The starting design is a nanobody that sits against a mostly helical patch of a bacterial anti-sigma factor antagonist. Every structure and outcome here comes from computation, not from an experiment.

Target sequence: MAFNIESEIINNAAKLTLIGELDGGTAPLFKEKIEEVAQAEISKLVLMMDQLEYMSSAGLRILVFAKQKMGSGVEIFLVGTQEMVNDTIEQTGLHHSFHLVESYDFHS

Starting nanobody: EVQLVESGGGVVQPGGSLRLSCVASRITVNDNFMAWYRQTPGNQRDWLATIFNPDFQLYADSVKGRFTVSRDNAKNTVYLQMNSLRPEDTALYYCRDNDRGYWGQGTLVTVSS

Co-folded model of the target and the binder:
């Protein structure tokens, strides 16, 4: 499956939907979307990852970039991470910096 | 072949300090996520700390505030500064290149009262 990423601002949250495989060739697209939404006044960054089938160390580096770019004033949610992707995140301890959840309610 | 060599382990009293070193070859520590783990007999290796870059490090709750991970790019070395050591910190300590999954041989730390 080809990688695709879409973004939308809903209230004070930036919703990014990640689909397919995130690797060294596609990580720049993810980074560009992070840079775009970082210009908005948001308090939450919500990554919809239930359709993300694979993430390499290049994708992990973009998650690190996102955490540092957004700063302490923005909470970052990883929604619906598949087992292999979740394992990749947890091996580094990076899951402690994010809210890993099964679902997210944009209207609360 | 990538090699990670830990050193700096030893015997120390509770409340003491040690600094562990991990010298890398065939990889650049600056280009990789480097981590420290520890293992007691009969248990899995426990994650302790990861250094992602000079401004971003994460720690397990059990060591937060007592241990500090850092690196020296000129020496291609990662450090674990361990302060306020406790008997439960006794373990074999490993350095790991999390990008490629390479492990060092380990260095033994014994904290005895």
């Amino acid at each position: 499956m080809a990688f695709n990423i879409e973004s939308e601002i809903i209230n004070n949250a930036a919703k990014l939907t990640l689909i397919g495989e995130l690797d060294g060739g596609t990580a720049p697209l993810f980074k560009e979307k992070i840079e775009e939404v970082a210009q908005a006044e948001i308090s939450k960054l919500v990554l919809m990852m239930d359709q993300l089938e694979y993430m390499s160390s290049a994708g992990l580096r973009i998650l690190v970039f996102a955490k540092q770019k957004m700063g302490s004033g923005v909470e970052i949610f990883l929604v619906g991470t598949q087992e292999m992707v979740n394992d990749t995140i947890e091996q580094t301890g990076l899951h402690h910096s994010f809210h890993l959840v099964e679902s997210y309610d944009f209207h609360s | 072949e990538v090699q990670l060599v830990e050193s700096g382990g030893g015997v120390v009293q509770p409340g003491g300090s040690l600094r562990l070193s991990c010298v890398a070859s065939r990889i650049t520590v600056n280009d990789n996520f480097m981590a420290w783990y520890r293992q007691t007999p009969g248990n899995q290796r426990d994650w302790l700390a990861t250094i992602f870059n000079p401004d971003f490090q994460l720690y397990a709750d059990s060591v937060k505030g007592r241990f500090t991970v850092s690196r020296d790019n000129a020496k291609n070395t990662v450090y674990l500064q361990m302060n306020s050591l406790r008997p439960e910190d006794t373990a074999l300590y490993y350095c790991r290149d999390n990008d490629r999954g390479y492990w060092g041989q380990g260095t033994l730390v014994t904290v005895s009262s």

Residues are numbered sequentially along each chain, not by an antibody scheme. The binder's Phe33 in CDR1 and Phe52, Phe56 and Leu58 in CDR2 cover a surface that includes the target's Leu60, Val64 and Leu94. Binder Trp47 in the framework and Asn98 in CDR3 rest against target Thr92.

Around these, the binder's Tyr37 and Thr50 hydrogen-bond to the backbone of target Gln91 and Thr92, respectively, and its Asn53 to target Gln68. The target's Arg61 meets both the backbone of binder Asp31 and the charge of binder Asp99.

Each round mutates the reference, the best design so far, and is compared with it.

## Round 1

Is binding predicted to survive phenylalanine 52 to tryptophan and phenylalanine 56 to leucine intact?

No, it weakens sharply. In the reference, both CDR2 rings lie against the target's Val64 and Leu94, whereas the variant cannot be placed reliably. Tryptophan may crowd the site, or leucine may cover too little of it.

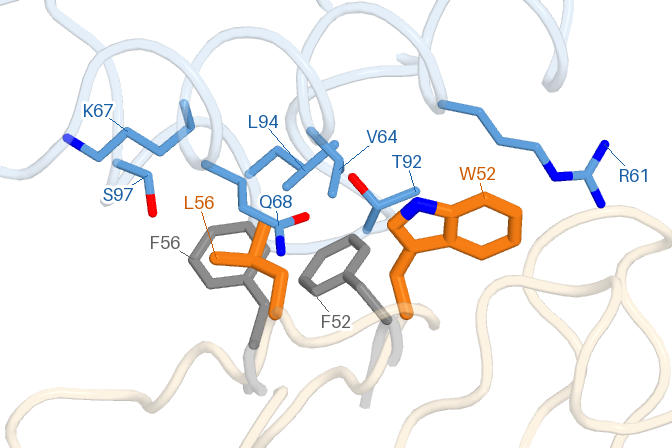
Tryptophan 52 and leucine 56 are shown near target Val64 and Leu94, with old side chains gray, new ones orange and target residues blue. Each close-up shows one of several predicted models, with close polar atoms joined by dashes; a bond that most other predictions lack is treated as absent in the text.

## Round 2

Do phenylalanine 33 to asparagine and phenylalanine 56 to tyrosine make the modelled association less stable?

Yes, far less stable, and the binder's position becomes uncertain. Binder Phe33 covers the target's Leu60, Arg61 and Val64, a largely greasy surface that a small amide probably suits poorly. Tyrosine keeps the ring at 56, but its own effect cannot be separated.

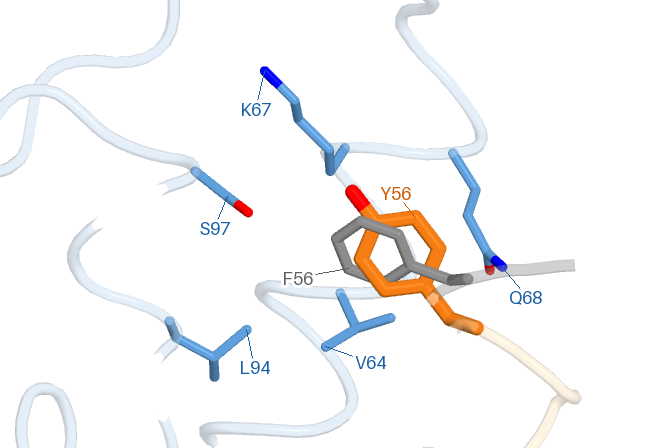
Phenylalanine 56 to tyrosine is shown with target Val64, Lys67, Gln68 and Leu94.

## Round 3

Are phenylalanine 33 to methionine, aspartate 55 to methionine and leucine 58 to phenylalanine together predicted to enhance affinity, reduce it or leave it alone?

They greatly reduce it, leaving no dependable pose. Binder Asp55 only grazes target Gln68, so the likelier causes are losing the ring at 33 or enlarging Leu58, which rests on target Leu94. Adding hydrophobic side chains does not ensure a fit.

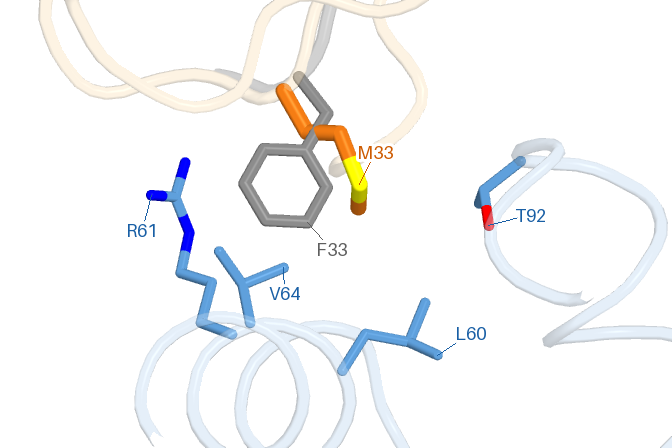
Phenylalanine 33 to methionine is shown with target Leu60, Arg61, Val64 and Thr92.

## Round 4

After phenylalanine 52 to glutamine, phenylalanine 56 to serine and aspartate 99 to glutamine, does predicted binding go down?

Yes, steeply, and no trustworthy complex emerges. Two rings over the target's Val64 and Leu94 become polar, and the charge that pairs with target Arg61 disappears. Any of these losses could contribute.

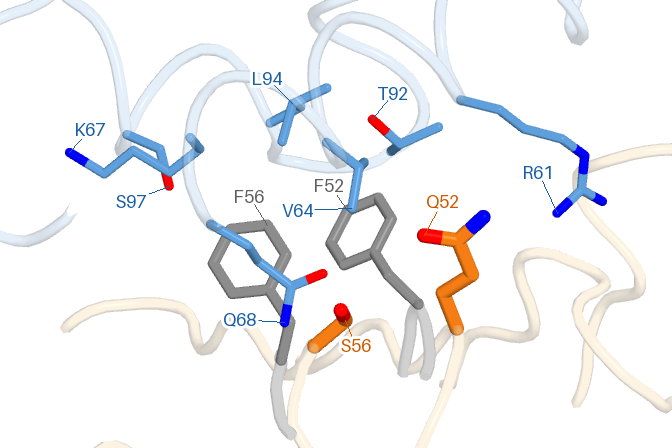
Glutamine 52 and serine 56, with the variant laid onto the earlier pose, appear near target Val64, Lys67 and Leu94.

## Round 5

Does valine 29 to isoleucine render the binder less effective in the prediction?

No, more effective, and this variant becomes the reference. Neither side chain at this CDR1 position makes steady contact with the target, so contacts do not explain the gain. The extra carbon might help support the loop.

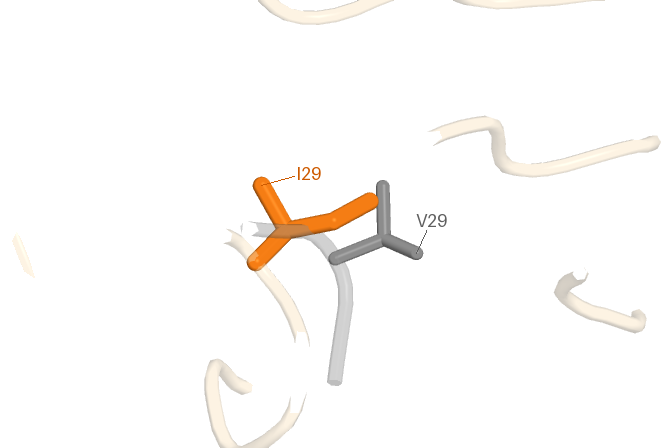
Valine 29 to isoleucine is shown with no target residue close enough to draw.

## Round 6

Does computed binding come through asparagine 53 to tyrosine and phenylalanine 56 to valine unharmed?

No, it is much weaker, and the pose is unresolved. In the reference, binder Asn53 hydrogen-bonds to target Gln68, while Phe56 spans the target's Val64, Gln68 and Leu94. A bulky tyrosine may disrupt that bond, and valine has less reach than the ring.

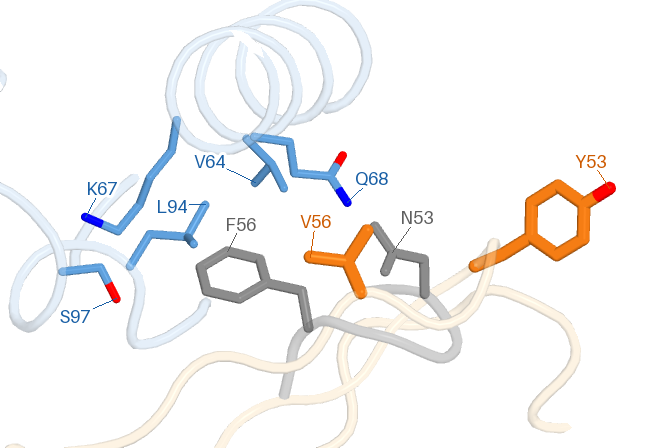
Tyrosine 53 and valine 56 are shown with target Val64, Lys67, Gln68 and Leu94.

## Round 7

Is phenylalanine 52 to arginine expected to destabilize the association?

Yes, severely, with no convincing placement left. This single mutation isolates binder Phe52, which nestles among the target's Val64, Thr92 and Leu94. Arginine probably fails to replace the ring's fit, and it brings a positive charge into a largely nonpolar site near target Arg61.

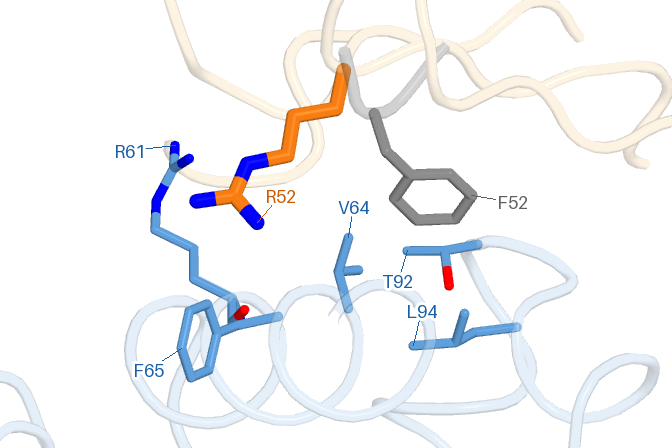
Phenylalanine 52 to arginine, with the variant laid onto the earlier pose, appears among target Arg61, Val64, Thr92 and Leu94.

## Round 8

Would the prediction class phenylalanine 33 to leucine plus aspartate 99 to serine as affinity-enhancing, affinity-reducing or neutral?

Strongly affinity-reducing, and the docking is uncertain. Both original side chains engage the target's Arg61, the ring by lying against it and the acid through a salt bridge. Leucine offers less surface and serine no charge, so either could be responsible.

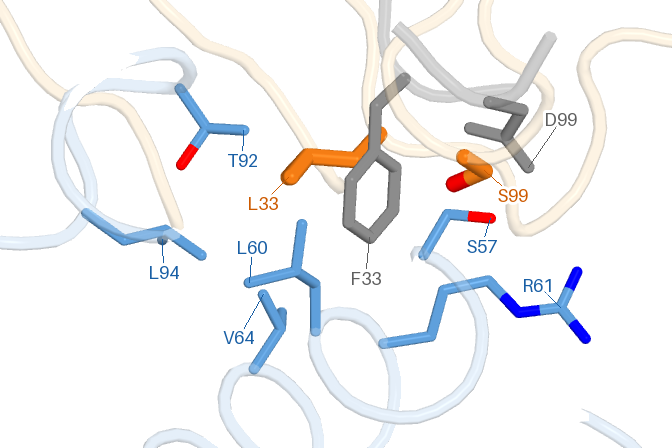
Leucine 33 and serine 99 are shown with target Ser57, Leu60, Arg61 and Val64.

## Round 9

With aspartate 99 to serine alone, does modelled binding fall?

Yes, a long way. The salt bridge from CDR3 to target Arg61 gives way to faint contact with the target's Ser57 and Arg61, suggesting that the charge pair is an anchor. Because this mutation is so costly by itself, round 8 cannot convict leucine 33.

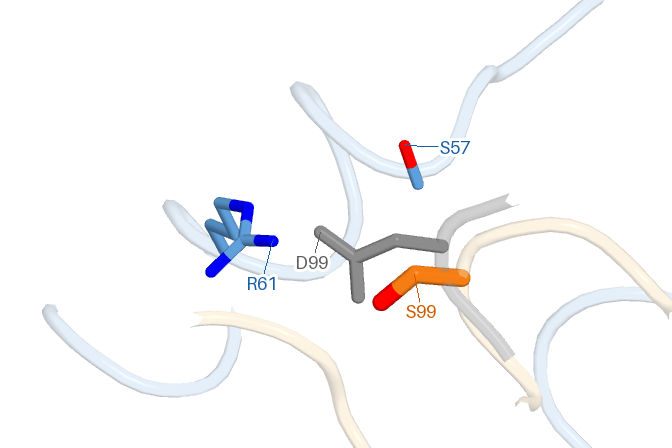
Aspartate 99 to serine is shown with target Ser57 and Arg61.

## Round 10

Do phenylalanine 33 to tryptophan, phenylalanine 52 to isoleucine and aspartate 99 to serine lower the binder's predicted effectiveness?

Yes, greatly, and the variant has no reliable pose. Both rings that meet target Val64 are reshaped, but losing the salt bridge to target Arg61 could account for the drop alone. Little can be inferred about tryptophan or isoleucine.

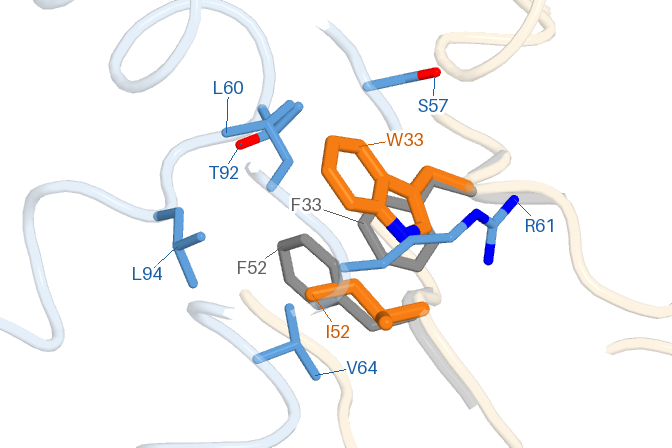
Tryptophan 33 and isoleucine 52, with the variant laid onto the earlier pose, appear near target Leu60, Val64 and Leu94.

## Round 11

Does predicted binding withstand asparagine 53 to threonine and glutamine 57 to arginine?

Yes, and it improves, so both mutations join the reference. Threonine's hydroxyl can do the amide's job, and the hydrogen bond to target Gln68 persists. Binder position 57 has no steady target contact before or after. The contacts do not reveal which mutation helps.

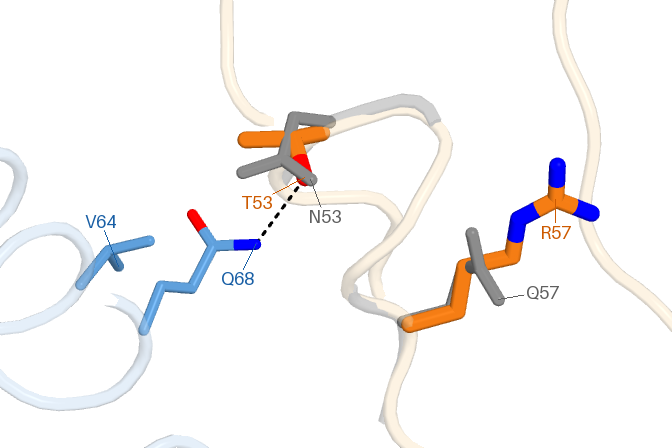
Threonine 53 and arginine 57 are shown with target Val64 and Gln68.

## Round 12

Do phenylalanine 56 to isoleucine and leucine 58 to asparagine leave the computed complex less stable?

Yes, much less. Binder Phe56 reaches the target's Val64, Lys67, Gln68 and Leu94, but isoleucine only brushes Val64. Position 58 trades target Leu94 for Thr92. Hydrogen bonds from binder Thr53 to target Gln68 and from binder Arg96 to target Gln91 also vanish. CDR2 appears to lose nonpolar contact with little in return.

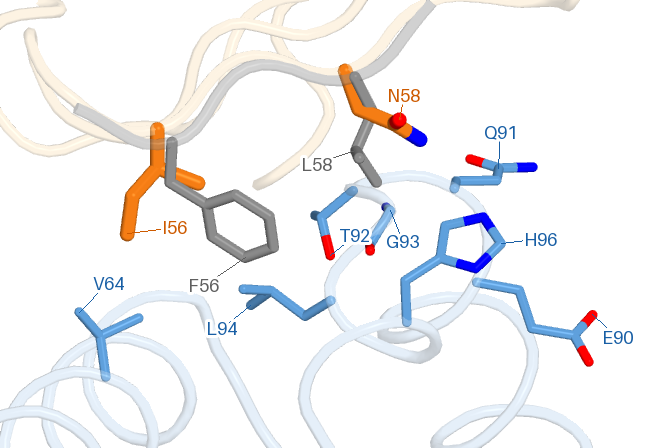
Isoleucine 56 and asparagine 58, with the old binder laid onto the new pose, appear near target Val64, Thr92 and Leu94.

## Round 13

Is threonine 50 to serine with aspartate 55 to threonine expected to be affinity-enhancing, affinity-reducing or neutral?

About neutral, so the reference stays. Binder Ser50 keeps the hydrogen bond to the backbone of target Thr92 but, lacking a methyl group, loses the packing there. Binder Thr55 gains a hydrogen bond to target Gln68. The effects may be small or may cancel.

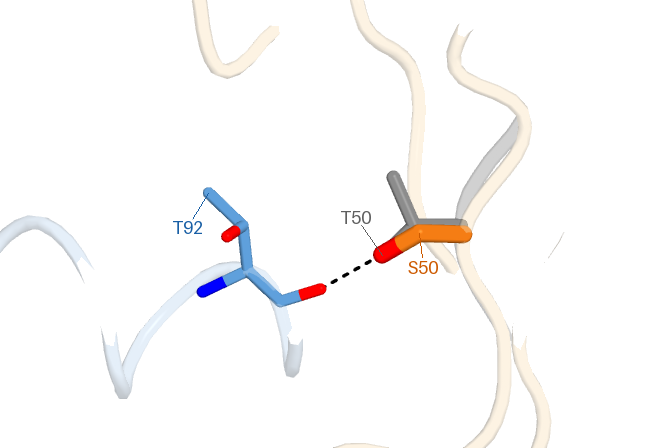
Threonine 50 to serine is shown with target Thr92.

## Round 14

After phenylalanine 33 to glycine and threonine 50 to glycine, does predicted binding drop?

Yes, heavily, and the binder cannot be positioned with confidence. Glycine removes both the ring over the target's Leu60, Arg61 and Val64 and the hydroxyl that bonds to target Thr92. It may also loosen both loops.

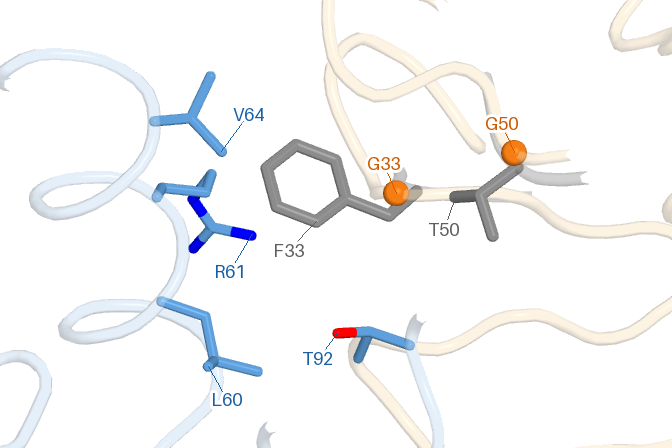
Glycines 33 and 50 are shown with target Leu60, Arg61, Val64 and Thr92.

## Round 15

Do aspartate 55 to threonine and asparagine 98 to isoleucine make the modelled binder less effective?

No, more effective, and both are carried forward. Binder Ile98 lies against target Thr92 as asparagine does, perhaps matching its methyl group better. Binder Thr55 only skims target Gln68, and Thr50 loses its packing against target Thr92. Isoleucine is a plausible source of the gain, but it is not tested alone.

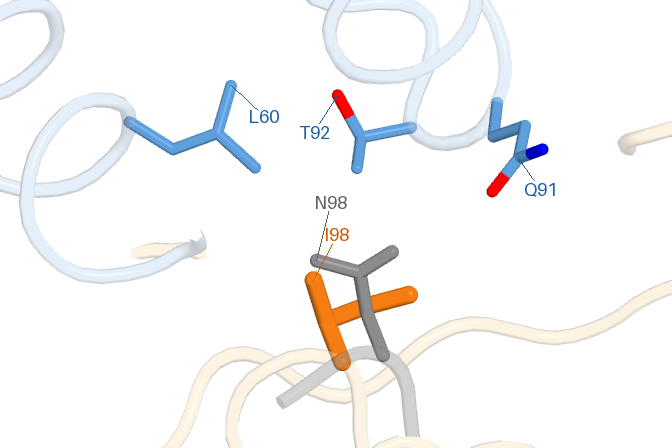
Asparagine 98 to isoleucine is shown with target Leu60, Gln91 and Thr92.

## Round 16

Is binding predicted to survive threonine 50 to serine, phenylalanine 56 to isoleucine and leucine 58 to asparagine?

Yes, and it improves, making this the reference. Binder Ser50 keeps the bond to target Thr92, while Ile56 retains only target Lys67. Binder Asn58 leaves target Leu94, hydrogen-bonds to the target's Gly93 backbone and Ser97, and rests against its His96. The backbone of binder Tyr59 also bonds to His96, and binder Phe52 gains target Gly93.

This network seems to outweigh losing the same two hydrogen bonds as in round 12. There, the identical mutations at 56 and 58 fare badly, so their value apparently depends on Ser50, Thr55, Ile98 or some combination.

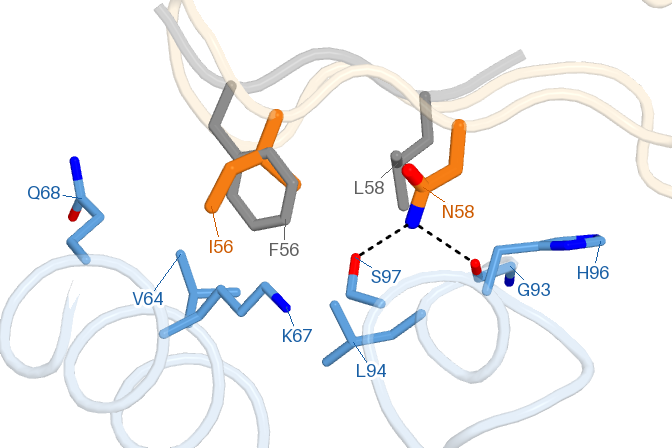
Isoleucine 56 and asparagine 58 are shown with target Lys67, Gly93, His96 and Ser97.

## What the predictions favor

The round 16 design is the best overall, with a confidently modelled interface and far better predicted binding than the start.

Final nanobody: EVQLVESGGGVVQPGGSLRLSCVASRITINDNFMAWYRQTPGNQRDWLASIFTPTIRNYADSVKGRFTVSRDNAKNTVYLQMNSLRPEDTALYYCRDIDRGYWGQGTLVTVSS

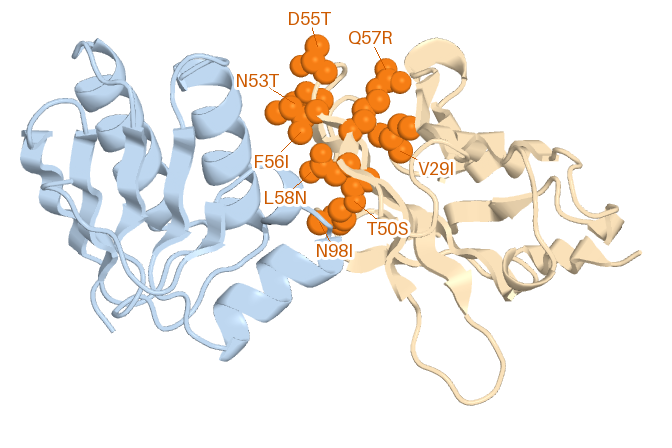
The whole final complex is shown with the target pale blue, the binder pale orange and side chains that differ from the start as orange spheres.

The predictions favor an acid at binder position 99 facing target Arg61, which binder Asp31 also pairs with in the final design. They favor phenylalanine at 52 against the target's Val64, Thr92 and Leu94, and probably at 33 against Arg61 and Val64, although 33 is never changed alone.

Around target Gln91 and Thr92, the favored design keeps framework Tyr37 and Trp47, a small hydroxyl side chain at 50 and a nonpolar one at 98. With those in place, asparagine at 58 can bond to the target's Gly93 and Ser97, and isoleucine suffices at 56. Isoleucine 29, threonines 53 and 55 and arginine 57 are worth retaining, though contacts do not explain their value.

The predictions argue against removing the charge at 99, putting arginine at 52, replacing the ring at 33, or shrinking 56 without new contacts to compensate.